Swaps in a minibinder against a Flavobacterium acetyltransferase

The target is an acetyltransferase (GNAT) family protein from Flavobacterium.

Target sequence: MSIFKYFKMKTIHMYVYHRDTPYVVDLPEPEYAYHIEHNKKGQTTYRIEKEGCTIHESTVYKRLHFLGIINKQGPTIGNCFTHNDYRGHGIYPAMLNLITNKLLVEEQVPEVFVIVDVHNTPSIKGIEKAGFTLYATVKTKRFLFFYLNQEVHYGA

Starting binder sequence: SWQDQVAQIDNLKENKDLLKDIKKEIEKTKAEPGSRPHILLKDLLATVQWLIDVAENDKIETTDKQIIGAGIRIYIILAALA

A model of the two together, with the target as the first chain:
């Protein structure tokens, strides 16, 4: 029965980064033009395409249940992708900075979040380069969509 | 332990697509009519469908305890099927 794959208890170990200040870093604008798409769930995707190929995308989630574990609410940038041939060109931190400045200034949100697996070193480097700081570390067990045995450490 | 410190209706809505994927797998899973696995699969399907209905219809009143209770029921059914 393949239904059992949905019911494995999974360990979740995430850093929660945040930023509350616009223009805290001086990063170059993304080299390529981007466009913005809104979906029915109220999520906003920033996408860079070159010659019909998606080279980067990032999605803004207005609300995430996961932030409730740390007693926070606010927009979170996630579901980030950068094409292998374009990695190491500073696209990810430049897009994080651009999106975060737009949210803080134009939408006047009090802060912006990024959630990342503690083992994802390349993404962590990009997040920090974009001026985000570590707010909390969350370790928990996930069953379906439930987060059990929550352990939270605040600060660096 | 199961915790109710966080609003479960938002969690449920975030995971509507997961629930729909689970529903499709249950519907593909065959068991002999009248057997215990068949009865358990029908119960599982009804519970998952209720969660989908709540996620899609804001007029259905529900509590965090009811959503957690559905999760526990799913866990128990799956343990019985294993």
């Amino acid at each position: 029965m393949s239904i059992f794959k949905y019911f494995k208890m999974k360990t979740i170990h995430m850093y929660v980064y945040h930023r509350d200040t616009p223009y805290v870093v001086d990063l170059p604008e993304p080299e390529y033009a981007y466009h913005i798409e809104h979906n029915k769930k109220g999520q906003t995707t920033y996408r860079i395409e070159k010659e019909g190929c998606t080279i980067h995308e990032s999605t803004v989630y207005k609300r995430l249940h996961f932030l409730g574990i740390i007693n926070k609410q606010g927009p979170t940038i996630g579901n980030c992708f950068t094409h292998n041939d374009y990695r190491g060109h500073g696209i990810y931190p430049a897009m994080l900075n651009l999106i975060t400045n737009k949210l803080l200034v134009e939408e006047q949100v009090p802060e912006v979040f990024v959630i990342v697996d503690v083992h994802n070193t390349p993404s962590i480097k990009g997040i920090e380069k974009a001026g985000f700081t570590l707010y909390a570390t969350v370790k928990t067990k996930r069953f379906l969509f439930f987060y059990l045995n929550q352990e939270v450490h605040y600060g660096a | 332990s199961w915790q109710d410190q966080v609003a479960q209706i938002d969690n449920l809505k975030e995971n509507k697509d997961l629930l729909k994927d689970i529903k499709k797998e249950i519907e593909k899973t065959k068991a002999e009519p009248g057997s215990r696995p068949h009865i358990l699969l029908k119960d599982l399907l009804a519970t998952v469908q209720w969660l989908i209905d709540v996620a899609e219809n804001d007029k259905i009143e529900t509590t965090d305890k009811q959503i957690i209770g559905a999760g526990i029921r799913i866990y128990i059914i799956l343990a019985a099927l294993a």

All structures and outcomes here are computed predictions, and none has been tested by experiment.

Problem: How does a variant carrying I26E and I74T compare with the starting binder, the first incumbent?

Solution: It underperforms badly in silico. Binder I74 rests against target F7, while binder I26 only grazes target I3. The variant cannot be placed reliably on the target. Putting polar groups beside hydrophobic target residues is a plausible cause, though the two swaps cannot be judged separately. The starting binder stays.

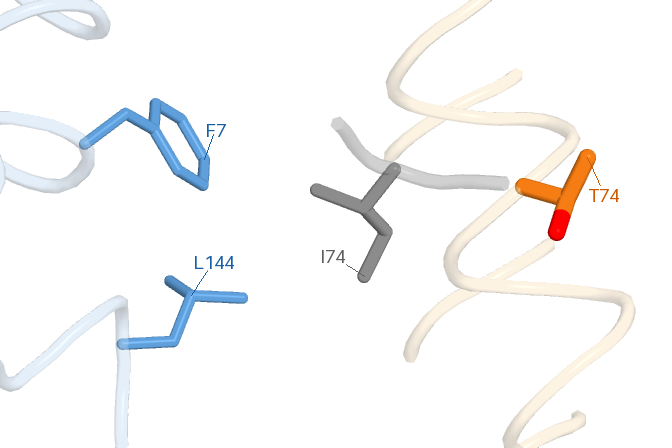
I74T near target F7 and L144, with the variant laid onto the earlier pose, the old side chain gray, the new one orange and target residues blue. Dashes in these pictures mark polar contacts in a single prediction; only those that persist from model to model count as bonds in the text.

Problem: What happens when the binder takes L44W and Y75R together?

Solution: The predicted effect is negative. In the incumbent, Y75 lies against target F143 and L44 just brushes target I3. The variant has no dependable pose, so its contacts are unknown. Either losing an aromatic partner for target F143 or crowding by the bulky tryptophan could be responsible. Neither swap is kept.

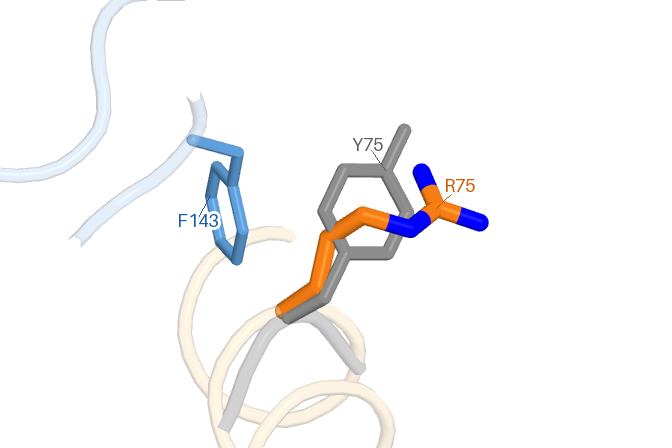
Y75R beside target F143, with the variant laid onto the earlier pose.

Problem: What does Q3G do in the binder's opening loop?

Solution: It is predicted to weaken binding and is dropped. Binder Q3 has only a glancing contact with target Q150. With glycine the binder sits differently, leaving G3 loosely near target V116, N120 and S123. Since little direct contact is given up at this position, added backbone flexibility may be what unsettles the loop.

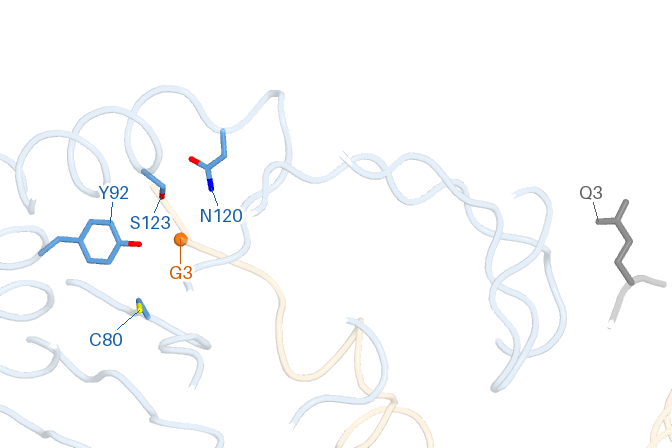
Q3G with target C80, Y92, N120 and S123, the old binder laid onto the new pose.

Problem: How does D10E, in the binder's first helix, fare?

Solution: The calculation favors it, and it becomes the incumbent. Binder D10 forms a salt bridge with target R63, whereas E10 has no persistent target partner, so the contacts do not explain the gain. Glutamate generally suits a helix better than aspartate, which may outweigh the lost bridge.

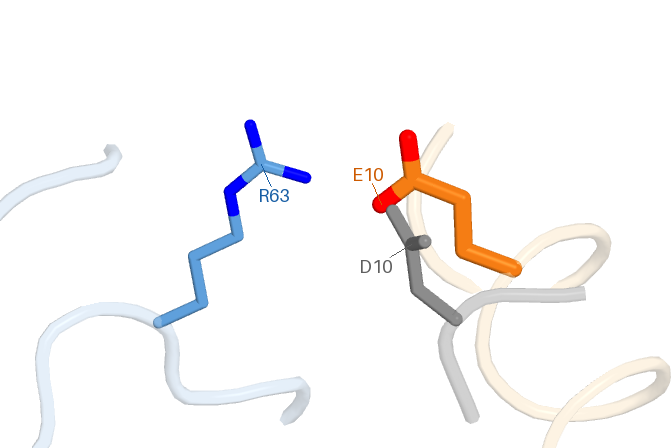
D10E beside target R63.

Problem: With E10 in place, what follows from the binder swaps A7N and L78I?

Solution: The pair is predicted to strengthen binding greatly, and both are carried forward. Binder position 7 keeps its backbone hydrogen bond to target H65. In the third helix, binder L78 contacts target F7 and F143, while I78 contacts target F4 and F7. Elsewhere, binder Q5 meets target F146, binder D17 forms a salt bridge with target K41, and binder E25 settles against target S2. The whole interface may seat better, but neither swap can take sole credit.

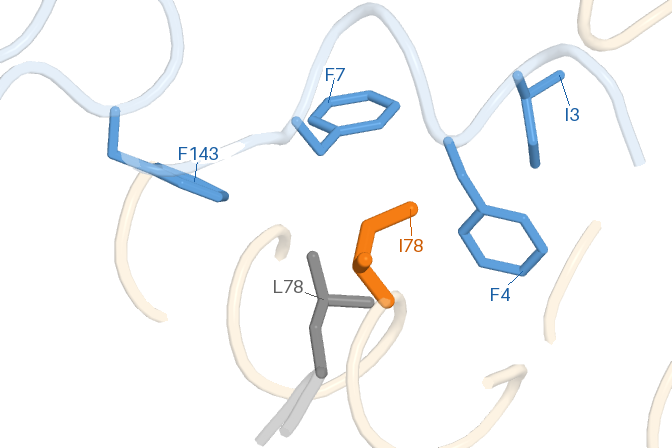
L78I among target I3, F4, F7 and F143.

Problem: Where does a variant with S1T and E25Y rank?

Solution: It is far inferior by the score, and the incumbent stands. Binder S1 makes a backbone hydrogen bond to target N149, while T1 has no lasting contact. Binder Y25 still lies against target S2 and Y6 but lacks glutamate's hydrogen bond to S2. Contact with target I3 passes to binder I26, and binder T29 leaves target M1. Either lost hydrogen bond could contribute.

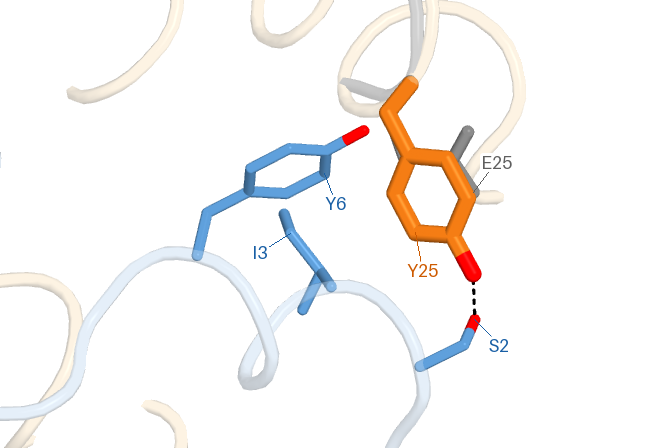
E25Y with target S2, I3 and Y6, the old binder laid onto the new pose.

Problem: What is the effect of D21W in the binder's first helix?

Solution: The predicted effect is strongly negative, so aspartate stays. Binder D21 only skims target Y6, and with tryptophan no reliable arrangement of the complex emerges. The large ring may not fit beside the target's first helix. A light contact need not mean there is room to fill.

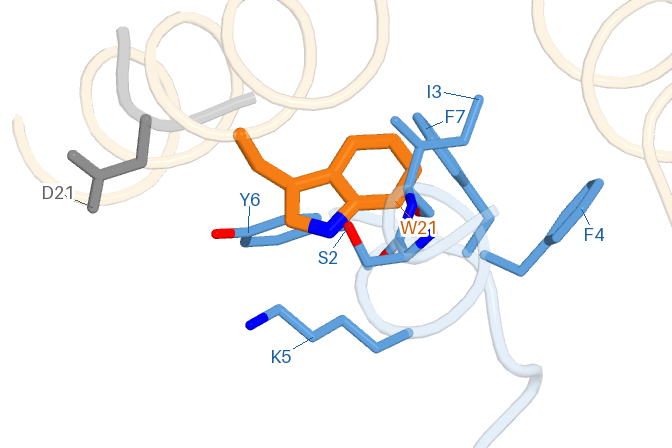
D21W near target S2 through F7, with the variant laid onto the earlier pose.

Problem: How does the binder respond to Q8Y, early in its first helix?

Solution: The variant is heavily disfavored by the calculation and is set aside. Binder Y8 keeps glutamine's contact with target F146 and adds a hydrogen bond to the backbone of target Y147. However, the binder shifts: its W2 loses target F143 and L148, and its Q5 loses target F146. The local gain seems to cost more valuable packing in the opening loop.

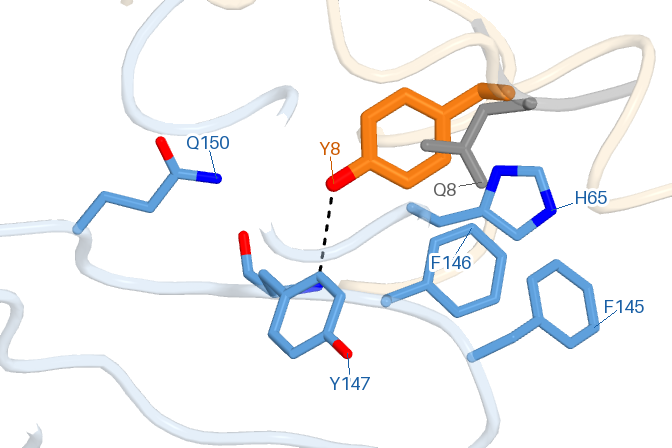
Q8Y among target H65, F145, F146, Y147 and Q150.

Problem: What comes of I67L in the binder's third helix?

Solution: Binding is predicted to weaken sharply, and isoleucine is retained. Binder I67 sits against target F146, which L67 hardly reaches, and binder Q8 also loses that ring. Isoleucine and leucine are equal in size but branch at different carbons, so shape appears to matter here beyond hydrophobicity.

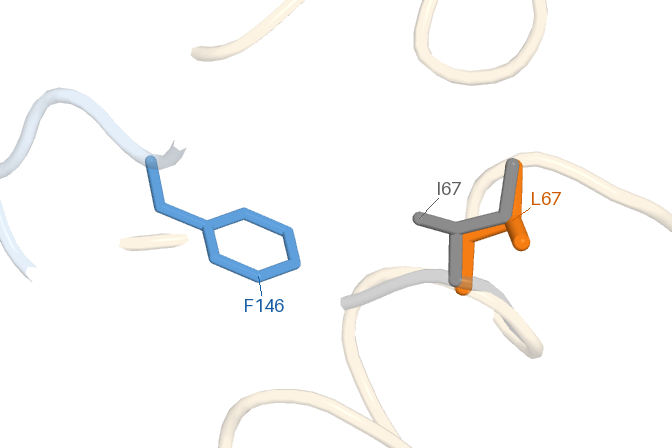
I67L beside target F146.

Problem: How do N11A and L18E, both in the binder's first helix, perform together?

Solution: This variant outperforms the incumbent in silico and replaces it. Binder A11 still contacts target H65 and F145, though asparagine's hydrogen bond to the F145 backbone is gone. Binder L18 leans on target Y6, whereas E18 only brushes target Y6 and R142. Binder V6 gains a backbone hydrogen bond to target H65 and binder L51 reaches target F145, while binder E25 loses its packing against target S2. A small, helix-friendly alanine may allow a closer fit, but its share cannot be separated from that of L18E.

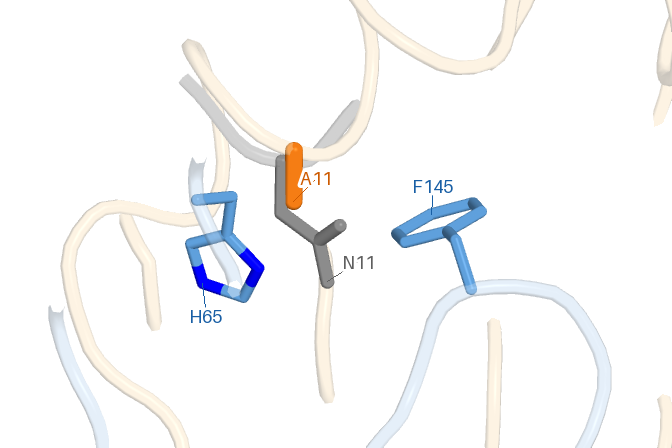
N11A beside target H65 and F145.

Problem: What does Y75R do alone on this incumbent?

Solution: It underperforms by a wide margin in silico and is discarded. Binder Y75 contacts target F143, but the variant adopts another pose, with R75 against target F4 and F7. With the swap now isolated, the result suggests that the aromatic pairing with target F143 helps hold the binder in position.

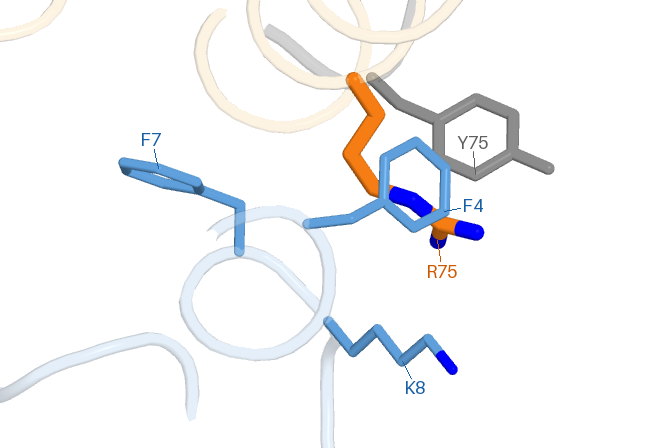
Y75R with target F4, F7 and K8, the old binder laid onto the new pose.

Problem: How does a variant with D4Y and I74L compare?

Solution: It is inferior by the score, so neither swap is adopted. Binder position 4 has no consistent target contact as either residue, and binder L74 touches target F7 and F143 just as I74 does. Farther away, binder Q5 loses target F146 and binder L51 loses target F145. Those losses may account for the decline, though either swap could cause them.

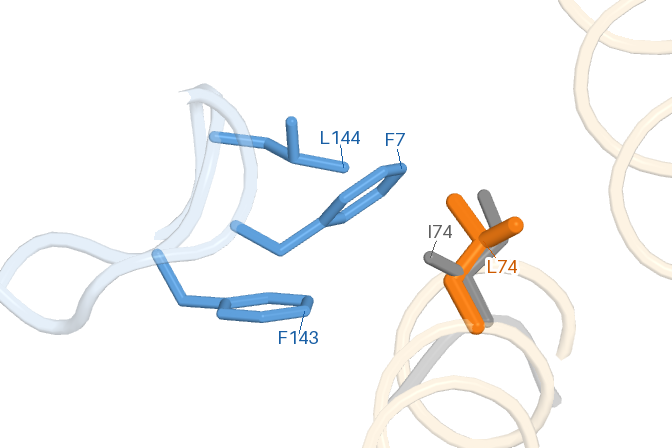
I74L among target F7, F143 and L144.

Problem: What results from the binder swaps E25T and L44V?

Solution: The predicted effect is about neutral, and the incumbent remains. Binder T25 gives up the hydrogen bond to target S2, keeps target Y6 and adds target I3. In the second helix, the shorter binder V44 loses leucine's contact with target F7. New contacts from binder E14 to target H65 and from binder D21 to target Y6 may offset the losses.

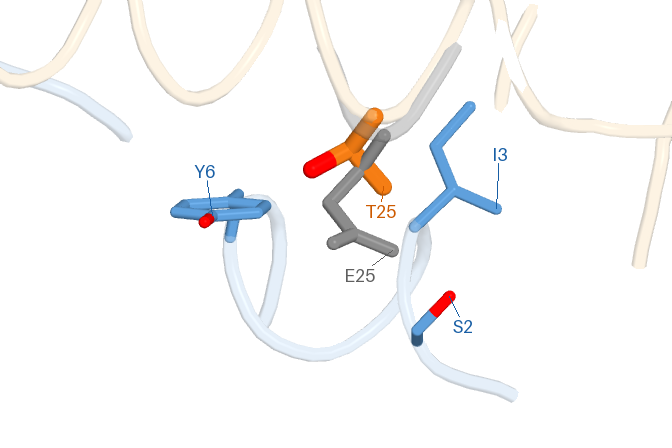
E25T beside target S2, I3 and Y6.

Problem: What happens with E25Q and I67Y in the binder?

Solution: The calculation strongly disfavors the pair, and it is not kept. Binder Q25 stays on target Y6 without the hydrogen bond to target S2. Binder Y67 contacts target F145 and F146, as I67 does. Binder E14 gains target H65, but binder Q8 loses target F146. Because the T25 variant lacks the same hydrogen bond at no net cost, and I67L likewise separates binder Q8 from target F146, I67Y is the likelier cause, though it is not isolated.

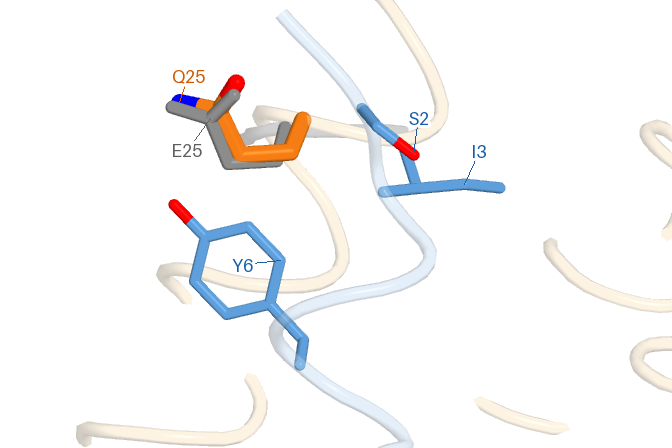
E25Q beside target S2, I3 and Y6.

Problem: How does the binder fare with A11F?

Solution: The swap is predicted to weaken binding greatly, so alanine stays. Binder F11 keeps target H65 and F145 and also reaches target Y147. Yet binder Q5 loses target F146, binder V6 loses its backbone hydrogen bond to target H65, and binder E14 loses target L64. The ring probably acts as a wedge that lifts its neighbors away.

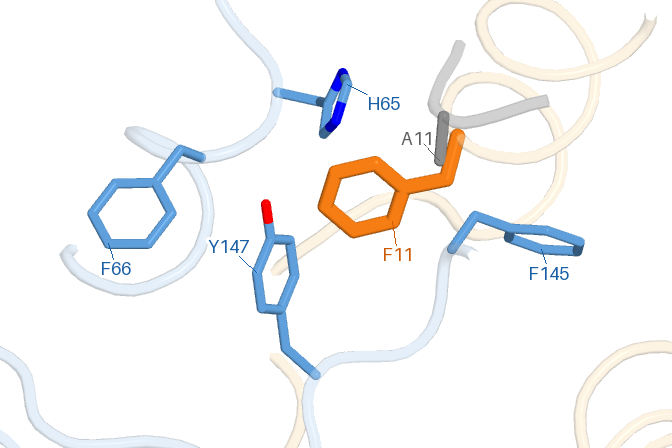
A11F among target H65, F66, F145 and Y147.

Problem: What is the effect of N7L in the binder's opening loop?

Solution: The variant underperforms in silico, and asparagine is kept. In this incumbent N7 makes only slight contact with target H65, as does L7 in the variant, and binder E14 gains packing against that histidine. The contacts do not explain the decline. Asparagine may simply suit the loop's shape better.

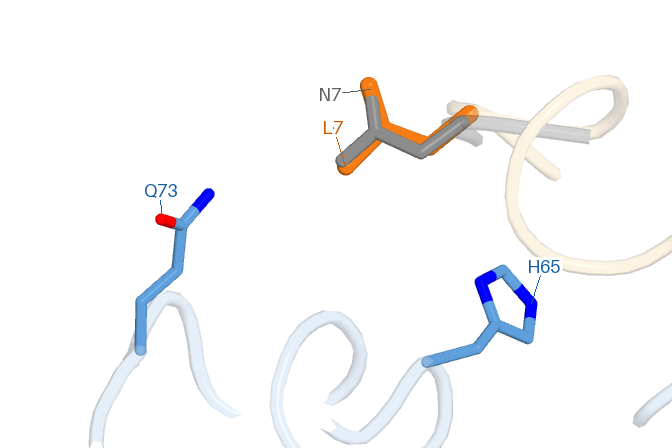
N7L near target H65 and Q73.

Problem: Where does L44I, in the binder's second helix, rank?

Solution: It is roughly level by the score and does not displace the incumbent. Binder L44 rests on target F7, which I44 only grazes. Meanwhile, binder E18 gains a salt bridge with target R142 and binder L41 meets target M1, perhaps compensating. Together with the V44 variant, this suggests that the position tolerates several aliphatic side chains.

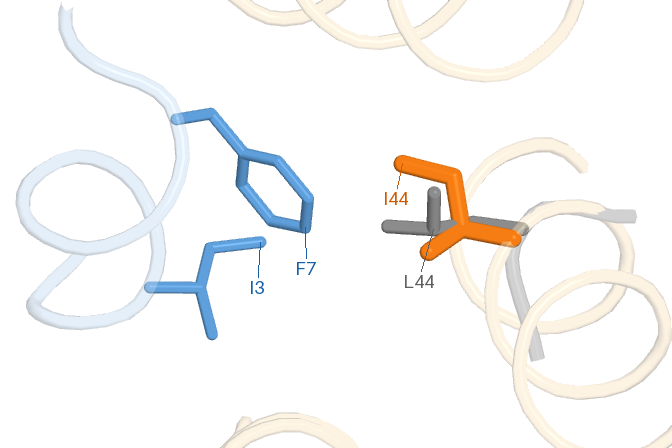
L44I near target I3 and F7.

The best design overall carries A7N, D10E, N11A, L18E and L78I. It is far superior to the starting binder by the score, and its interface is predicted with confidence.

Final binder sequence: SWQDQVNQIEALKENKDELKDIKKEIEKTKAEPGSRPHILLKDLLATVQWLIDVAENDKIETTDKQIIGAGIRIYIIIAALA

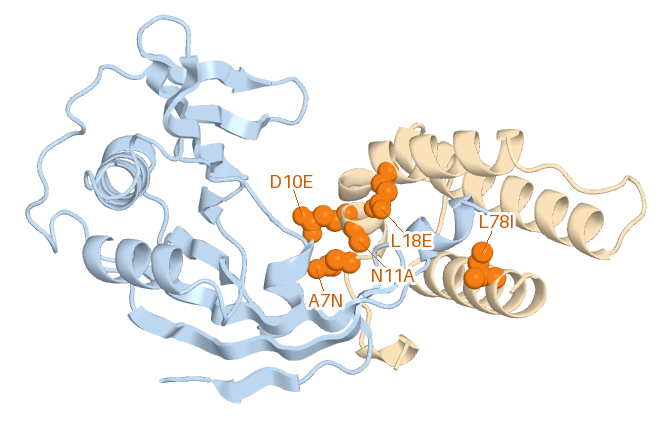
The whole final complex, with the target pale blue, the binder pale orange and the side chains that differ from the start as orange spheres.

The predictions favor a binder that covers two aromatic patches on the target. For the patch formed by target F143, F145 and F146, the binder supplies aromatic W2 and Y75, aliphatic L12, L19, L51 and I67, and the glutamines Q5 and Q8. Single swaps support isoleucine over leucine at binder position 67, tyrosine over arginine at 75, glutamine over tyrosine at 8, and a small alanine over phenylalanine at 11. The other patch, target F4, Y6 and F7, is met by aliphatic binder residues I22, L44, I74, I78 and L81. The preference for isoleucine at 74 and 78 rests only on paired swaps.

Polar contacts complete the modelled interface, joining binder N15 to target R142, binder D17 to target K41 and binder E25 to target S2, although binder positions 25 and 44 allow some variation. The calculation also favors glutamate at binder position 10 and asparagine at 7, despite their scant contact with the target.

The predictions disfavor large rings at binder positions 8, 11 and 21, glycine at 3, and polar or charged replacements on the third helix's contact face. In particular, they disfavor adding a local contact at the price of pulling the binder's opening loop away from target H65, F143 and F146.